Client: A tyrosine sits on a helix of my target, near a strand and some histidine-bearing loops. The protein is a BolA family transcriptional regulator from a Legionellales bacterium.

Target: MIDPRITALKDKLNSAFKPSFLDIIDDSHLHVGHAGAEDNKLHITIRIKAKALDNLKRIQQHKMIYSSMSKEIESHFHAISITIL

Starting nanobody: QVQLQESGGGLVQPGGSLRLSCAASGFTDSIMVMGWFRQAPGKEREFVAASNLAAGITNYADSVKGRFTISTDNAKNTVYLQMNSLNSGDTAVYYCAAGDRDIWLPSRRSYFDYWGQGTQVTVSS

The predicted pose of the binder on its target:
């Protein structure tokens, strides 16, 4: 079962970038037990390849990804790692 | 090979102000977060302030909120810490830190990969 917060982010990134590759890995299980989360926020890795991100400096790629996210979506994540393919 | 060099430390009277600078050199295109930590004698290194450079978000320790301001000059790969209303509890070695990982709200030492050598701030009584 995929966390709805991850589905929402995936939909947002698909719409914003039309990527040729997009995967979002939920790393949160490595930090919490079966009973719950320490801060109820996700730890994720975004793996993405999109033409809009090609030939940009890494900081600019990350800025574009963050600017596509709403403040509500931002509140669901504690740590975000981004890998541009 | 990111190298960080702090400057601006010194001796200051209680209630005074000081501005720290930290210049990054080397392969700085990888830097995603920058910030400041401090360590008083006999204490563990503690978080002071940090910025996520991509998101433009800043984070502060509760003990410095309203007194300290972090800012950046991206063109110079430089981060600043403006410290106002200093008191004896602020006496410490201040370390500049930078990290390659895109951490939304950076606050933990483990989020930072590169460290400066530190600059002493002493608030005289």
């Amino acid at each position: 079962m995929i966390d709805p917060r991850i589905t929402a982010l995936k939909d947002k990134l698909n719409s914003a970038f039309k990527p040729s590759f997009l995967d979002i890995i939920d790393d949160s299980h490595l930090h919490v037990g079966h009973a719950g989360a320490e801060d109820n926020k996700l730890h994720i890795t975004i793996r993405i390849k999109a033409k809009a991100l090609d030939n940009l400096k890494r900081i600019q790629q990350h800025k574009m990804i963050y600017s596509s996210m709403s403040k509500e979506i931002e509140s669901h994540f504690h740590a975000i790692s981004i890998t541009i393919l | 090979q990111v190298q960080l060099q702090e400057s601006g430390g010194g001796l200051v009277q209680p209630g005074g102000s000081l501005r720290l600078s930290c210049a990054a050199s080397g392969f700085t295109d990888s830097i995603m977060v920058m910030g400041w930590f401090r360590q008083a004698p006999g204490k563990e290194r503690e978080f002071v302030a940090a910025s996520n450079l991509a998101a433009g978000i800043t984070n502060y320790a509760d003990s410095v909120k309203g007194r300290f301001t972090i800012s950046t000059d991206n063109a110079k790969n430089t981060v600043y810490l403006q410290m106002n209303s200093l008191n004896s509890g602020d006496t410490a070695v201040y370390y500049c830190a930078a990290g390659d990982r895109d951490i939304w709200l950076p606050s933990r030492r483990s989020y930072f990969d590169y460290w400066g050598q530190g600059t002493q701030v002493t608030v005289s009584s």

Consultant: All structures and binding effects here are computed, not measured. Numbering is sequential along each chain, and every edit is to the binder.

Client: Is W104F/Y111F likely to hurt the interaction?

Consultant: No, it should help greatly, and it becomes the running best. The start has no reliable pose, but now Phe104 in CDR3 nestles among target Tyr66, Ile73, Phe77, His78, Ala79 and Ile80. Binder Phe111 makes no lasting contact. The smaller ring at 104 may suit this largely hydrophobic patch, though the edits aren't separated.

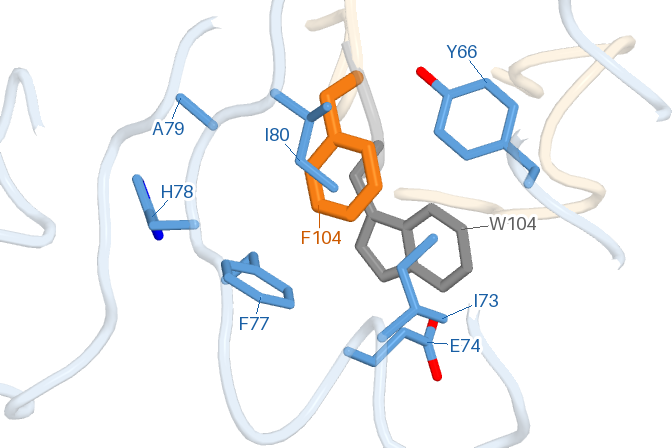
W104F amid target Tyr66, Ile73, Phe77 and Ile80, with the old side chain gray, the new one orange and target residues blue. These views use one predicted model apiece and draw its polar contacts as dashes; some don't hold up in repeat predictions, and the text doesn't count them.

Client: Does R101S/S110H/F112Y leave the target bound more firmly?

Consultant: No, far less firmly, by prediction. These CDR3 positions hardly reach the target before or after. The harm may be indirect, since binder Asp102 loses its hydrogen bonds to target His62 and Tyr66 and now touches Ser81.

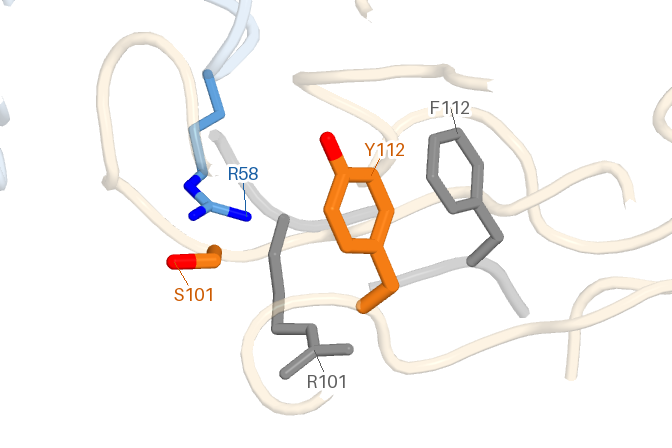
R101S and F112Y, shown with target Arg58.

Client: Would you expect I31M/M32L/F104L to help engagement?

Consultant: No, it should hinder it badly. The CDR1 contacts persist, with Leu32, like methionine, against target Arg58, Ile59 and His62. Binder Leu104, however, loses target His78 and Ala79, perhaps because it fills less space than a ring.

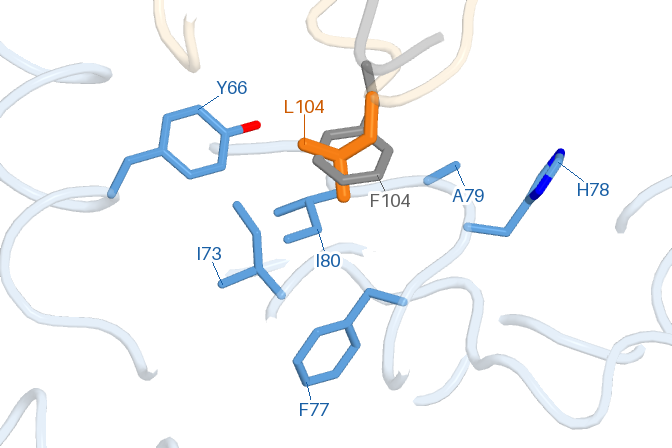
F104L with target Tyr66, Ile73, His78 and Ala79.

Client: What is the expected effect of N52G/R101I/D102P?

Consultant: Much weaker predicted binding, with no reliable pose. Binder Asn52 and Arg101 only graze the target, but proline cannot reproduce the hydrogen bonds from Asp102 to target His62 and Tyr66, and it may distort CDR3.

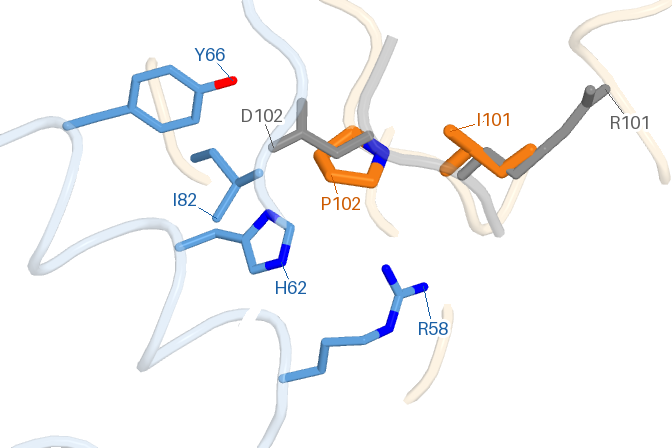
D102P and R101I laid onto the earlier pose, near target Arg58, His62 and Tyr66.

Client: Is G56D/D102M/L105S likely to hurt?

Consultant: No, it should help, and we keep it. The pose shifts. Binder Met102 trades aspartate's side-chain hydrogen bonds for packing against target Tyr66, Ile80 and Ile82, plus a backbone bond to Ile80. Where leucine only brushed target His78, Ser105 hydrogen-bonds to it, as do binder Arg108 and the Phe104 backbone. CDR3 seems to pair along the strand edge, outweighing lost bonds to target Lys57 and Arg58. Binder Asp56 has no steady partner.

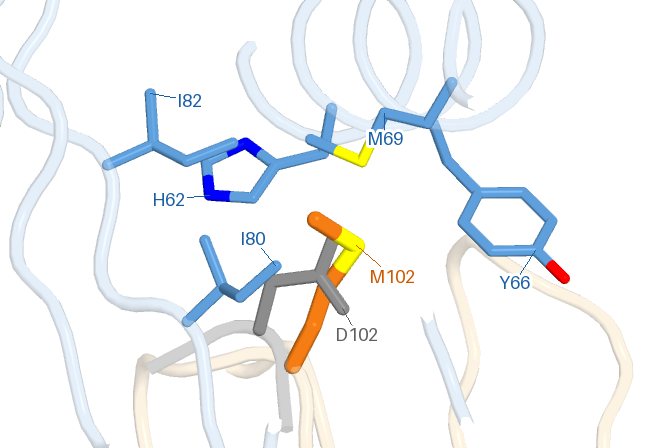
D102M near target Tyr66, Ile80 and Ile82, with the old binder laid onto the new pose.

Client: Does S30W/S105N/F111Y give a firmer hold?

Consultant: No, about as firm in the model, so we don't keep it. Binder Trp30 gains a backbone hydrogen bond to target Arg58, and Tyr111 bonds to target His43. But the backbone pairing at 105 and the bond from Arg108, both with target His78, disappear. Gains and losses may cancel.

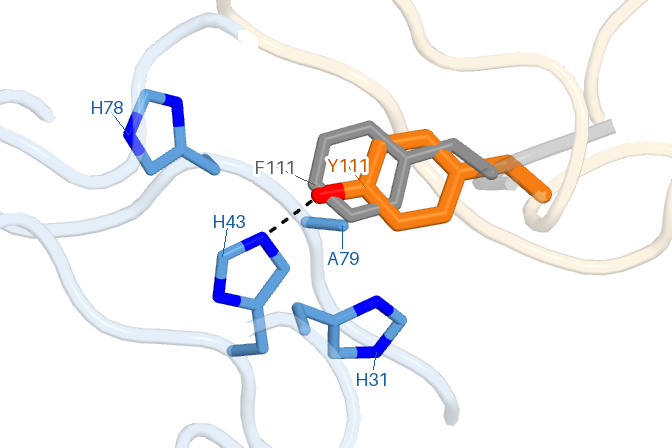
F111Y among target His31, His43, His78 and Ala79.

Client: Would A54Y/R101T/R108W help the binder engage?

Consultant: No, it should be a major hindrance. Binder Trp108 spreads over target His31, His34 and Ala35, and Thr101 bonds to target Ser81. Yet Tyr54 leaves alanine's place against target His62 and Lys63, and binder Met102 loses its packing on target Ile80 and Ile82. Added bulk may dislodge the central contacts.

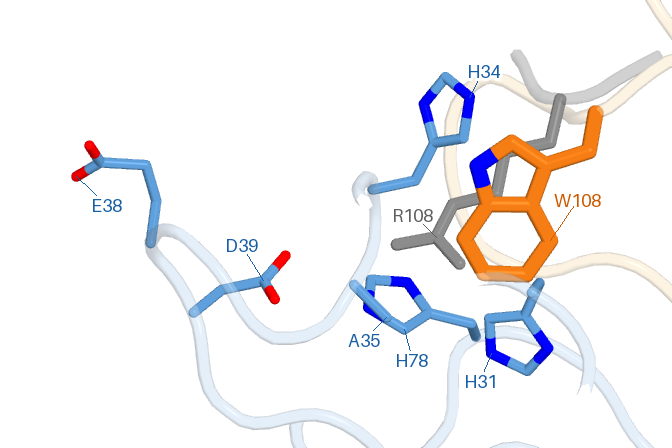
R108W beside target His31, His34, Ala35 and His78.

Client: What should M102D/F104W do to binding?

Consultant: It is expected to diminish it sharply, leaving no dependable pose. Both original residues return to positions packed against target Tyr66 and Ile80. A charge and a larger ring plausibly fit that nonpolar surface poorly.

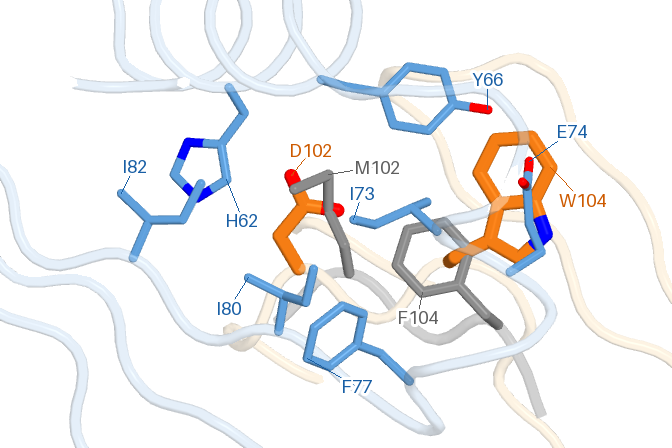
F104W and M102D laid onto the earlier pose, near target Tyr66, Ile73, Ile80 and Ile82.

Client: Is A54T/R101S likely to hurt the interaction?

Consultant: Yes, it likely does. Binder Thr54 touches target His62 and Lys63 as alanine does, while Ser101 gives up target Ala79 and gains a hydrogen bond to Ser81. The contacts don't explain the decline.

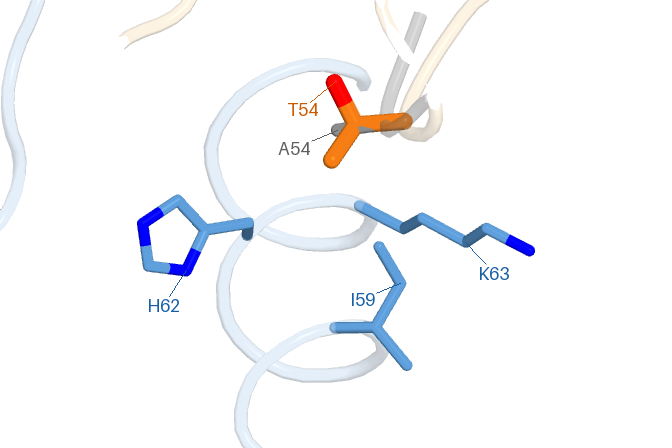
A54T beside target Ile59, His62 and Lys63.

Client: Does D29E/T58I/R101S bind the target more firmly?

Consultant: Yes, more firmly by prediction, making it the running best. Binder Ser101 again bonds to target Ser81, while Glu29 only skims the target and Ile58 stays clear. In CDR2, Asp56 gains a salt bridge and Leu53 a backbone bond, both to target Lys63. With R101S common to both steps, A54T becomes the suspect in the previous one.

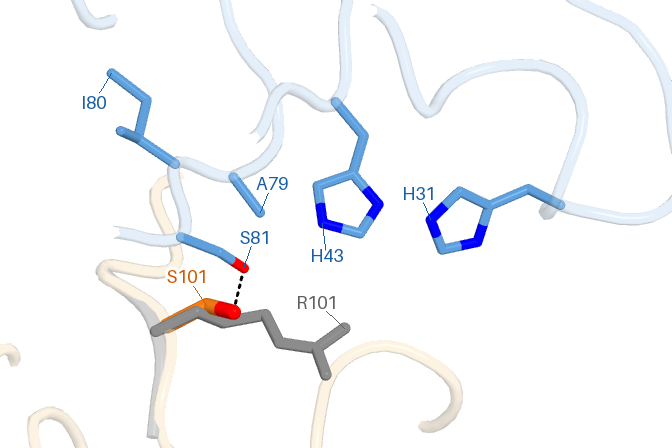
R101S near target Ala79, Ile80 and Ser81.

Client: Would you expect S101E/M102S/S105F to help?

Consultant: No, it should hinder engagement severely. Binder Glu101 keeps the bond to target Ser81, but Ser102 abandons target Ile80 and Ile82 to bond with His62 and Tyr66. Binder Phe105 leaves target His78 for Glu74, and the Asp56 salt bridge breaks. Losing the strand pairing probably matters.

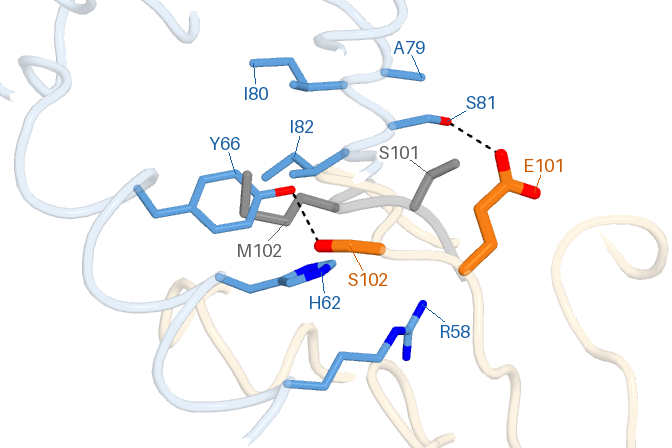
M102S and S101E near target His62, Tyr66, Ile80 and Ser81.

Client: What is the expected effect of V33A/I57K/R108N?

Consultant: Enhanced binding is predicted, so these edits carry forward. Where isoleucine merely rests against target Glu74, Lys57 in CDR2 forms a salt bridge, a plausible source of the gain. Binder Asn108 contacts target His34 instead of His78, and position 33 stays out of contact.

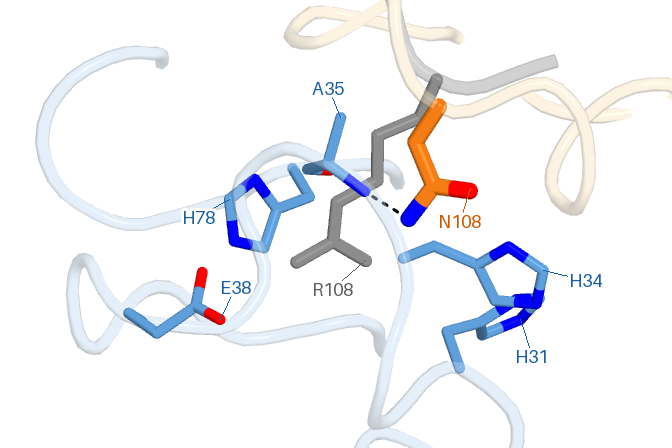
R108N near target His34 and His78.

Client: Is K57Y/S105F/N108R likely to hurt?

Consultant: Yes, it likely hurts a great deal. The binder's salt bridges from 57 to target Glu74 and from 56 to target Lys63 both vanish. Binder Phe105 keeps the backbone bond to target His78 but lacks serine's hydroxyl and lies against target Lys41. Position 108 still touches target His34.

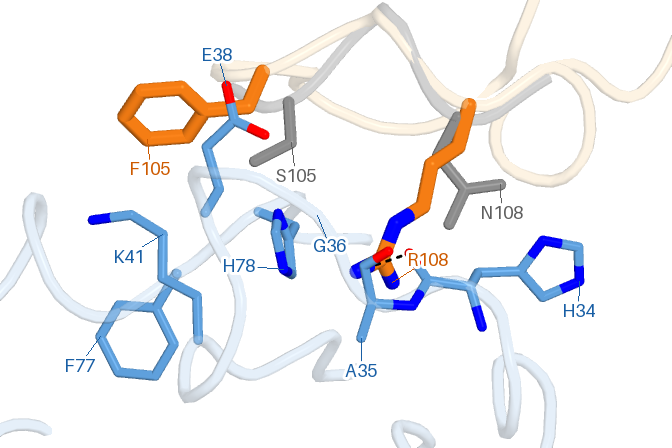
S105F and N108R near target His34, Lys41 and His78.

Client: Does L53K/S101K tighten the hold?

Consultant: No, it is modelled as about equally firm, and the running best stands. Binder Lys53, like leucine, only brushes target Ile59 and Lys63. Binder Lys101 reaches beyond target Ser81 to His43 and Ala79, with no evident benefit.

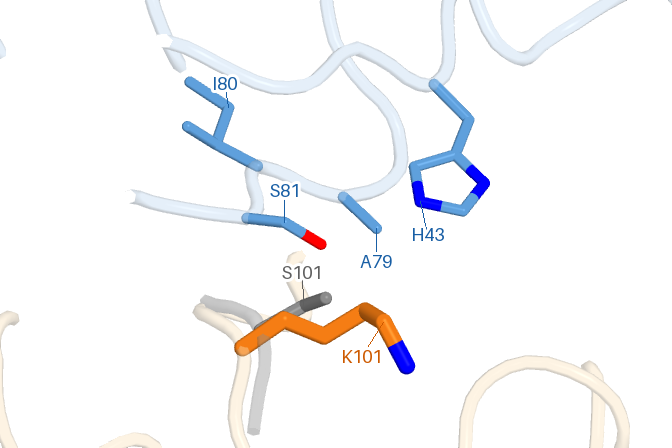
S101K beside target His43, Ala79 and Ser81.

Client: Would F27W/L53S/A55Y help engagement?

Consultant: No, it should hinder it greatly. Binder position 27 stays away, 53 remains marginal, and Tyr55 touches target Tyr66 as alanine does. However, binder Ala54 and Asp56 both lose target Lys63, suggesting that the larger ring displaces CDR2.

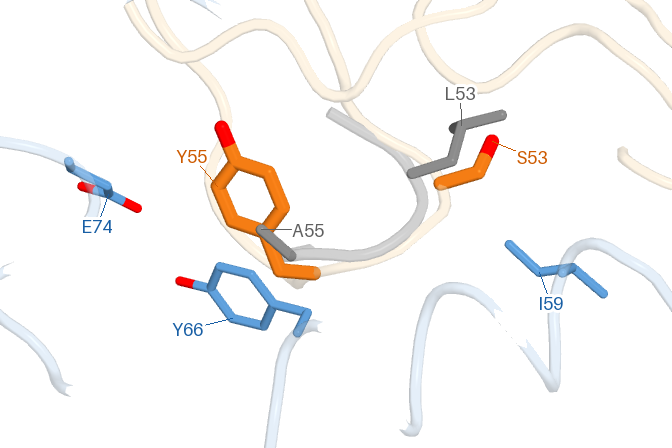
A55Y and L53S near target Ile59, Tyr66 and Glu74.

Client: What should E29T/D100N/S107T do to binding?

Consultant: Expect a steep drop, with no reliable pose. In the running best, Glu29 has a backbone hydrogen bond with target Arg58, while Asp100 and Ser107 hardly touch the target. Such light contacts don't explain the collapse, though loop shape or lost negative charge might.

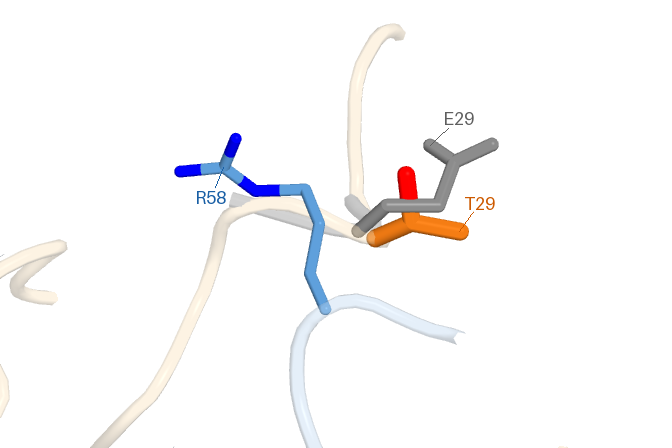
E29T laid onto the earlier pose, beside target Arg58.

Client: Is F104L/S107K/N108D likely to hurt?

Consultant: Yes, it likely does. Binder Leu104 keeps its backbone bond to target His78 and picks up Phe77, but loses Tyr66, again suggesting that leucine covers the patch less well. Binder Lys107 has no steady contact, and Asp108 stays against target His34.

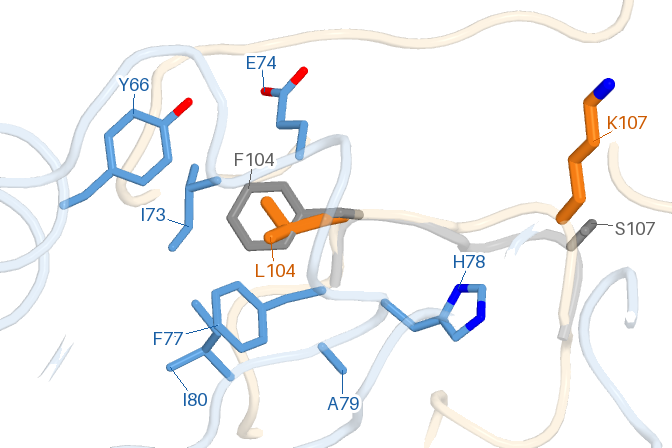
F104L and S107K, shown with target Tyr66, Ile73, Phe77 and His78.

Client: Does S101K/S105P/N108D leave the target held more firmly?

Consultant: No, far less firmly in the prediction. Binder Lys101 adds contacts along the target's strands and Asp108 bonds to target His34, but Pro105 loses target His78 altogether. Proline has neither a backbone NH nor a hydroxyl to offer, making it the likeliest cause.

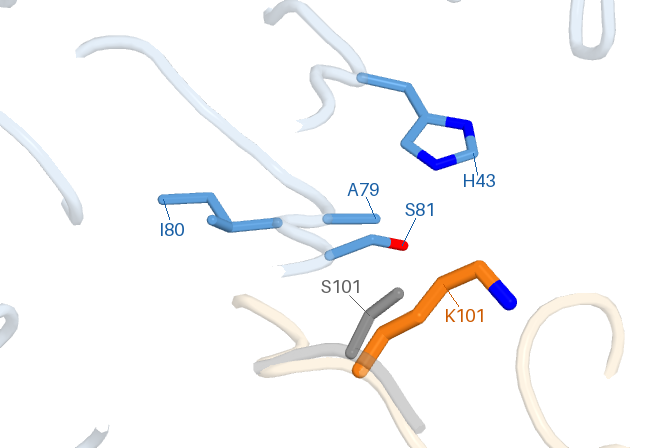
S101K near target His43, Ile80 and Ser81.

Client: Would you expect F27V/A55L/K57V to help?

Consultant: No, it should hinder engagement heavily. Binder position 27 remains out of contact, Leu55 loses target Tyr66, and Val57 cannot form a salt bridge with target Glu74. Binder Ala54 and Asp56 also lose target Lys63, so both crowding and lost charge pairing may contribute.

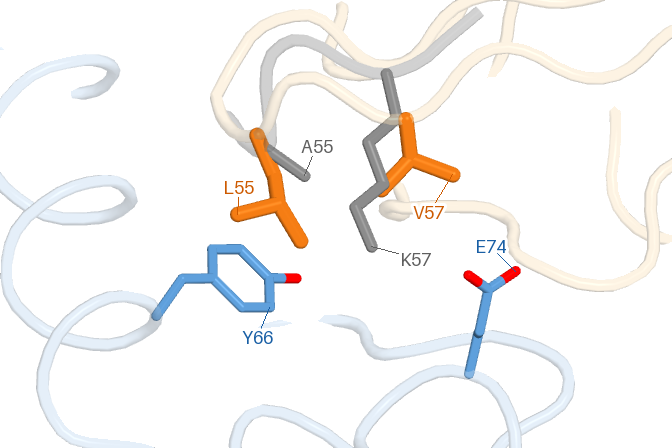
K57V and A55L near target Tyr66 and Glu74.

Client: Which design comes out on top?

Consultant: The one combining W104F/Y111F, G56D/D102M/L105S, D29E/T58I/R101S and V33A/I57K/R108N. It has a confident modelled interface and is predicted to bind far better than the start.

Final design: QVQLQESGGGLVQPGGSLRLSCAASGFTESIMAMGWFRQAPGKEREFVAASNLAADKINYADSVKGRFTISTDNAKNTVYLQMNSLNSGDTAVYYCAAGDSMIFSPSNRSFFDYWGQGTQVTVSS

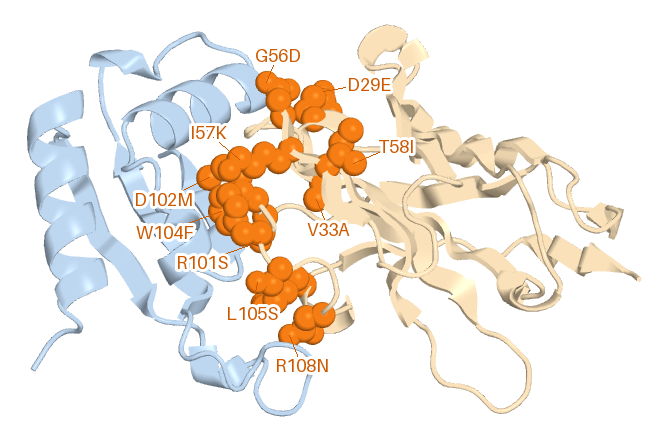
The final complex, with the target pale blue, the binder pale orange and side chains that differ from the start as orange spheres.

Client: So what does this target want from a binder?

Consultant: The predictions favor a CDR3 that pairs its backbone with target His78 and Ile80. That loop does best with methionine at 102 against target Tyr66, Ile80 and Ile82, phenylalanine at 104 against Tyr66 and Ile73, and a small polar residue at 105 bonding to His78. In CDR2 they favor alanines at 54 and 55, an acid at 56 for target Lys63 and a base at 57 for target Glu74. At the edges, binder Met32 covers target Arg58, Ile59 and His62, and Phe111 meets target His31, His43, His78 and Ala79. Position 101 seems more tolerant.

Since the edits come in groups, individual preferences are inferences. Still, the predictions argue against tryptophan or leucine at 104, polar residues or proline at 102, phenylalanine or proline at 105, larger residues at 54 and 55, and removing the charge at 57.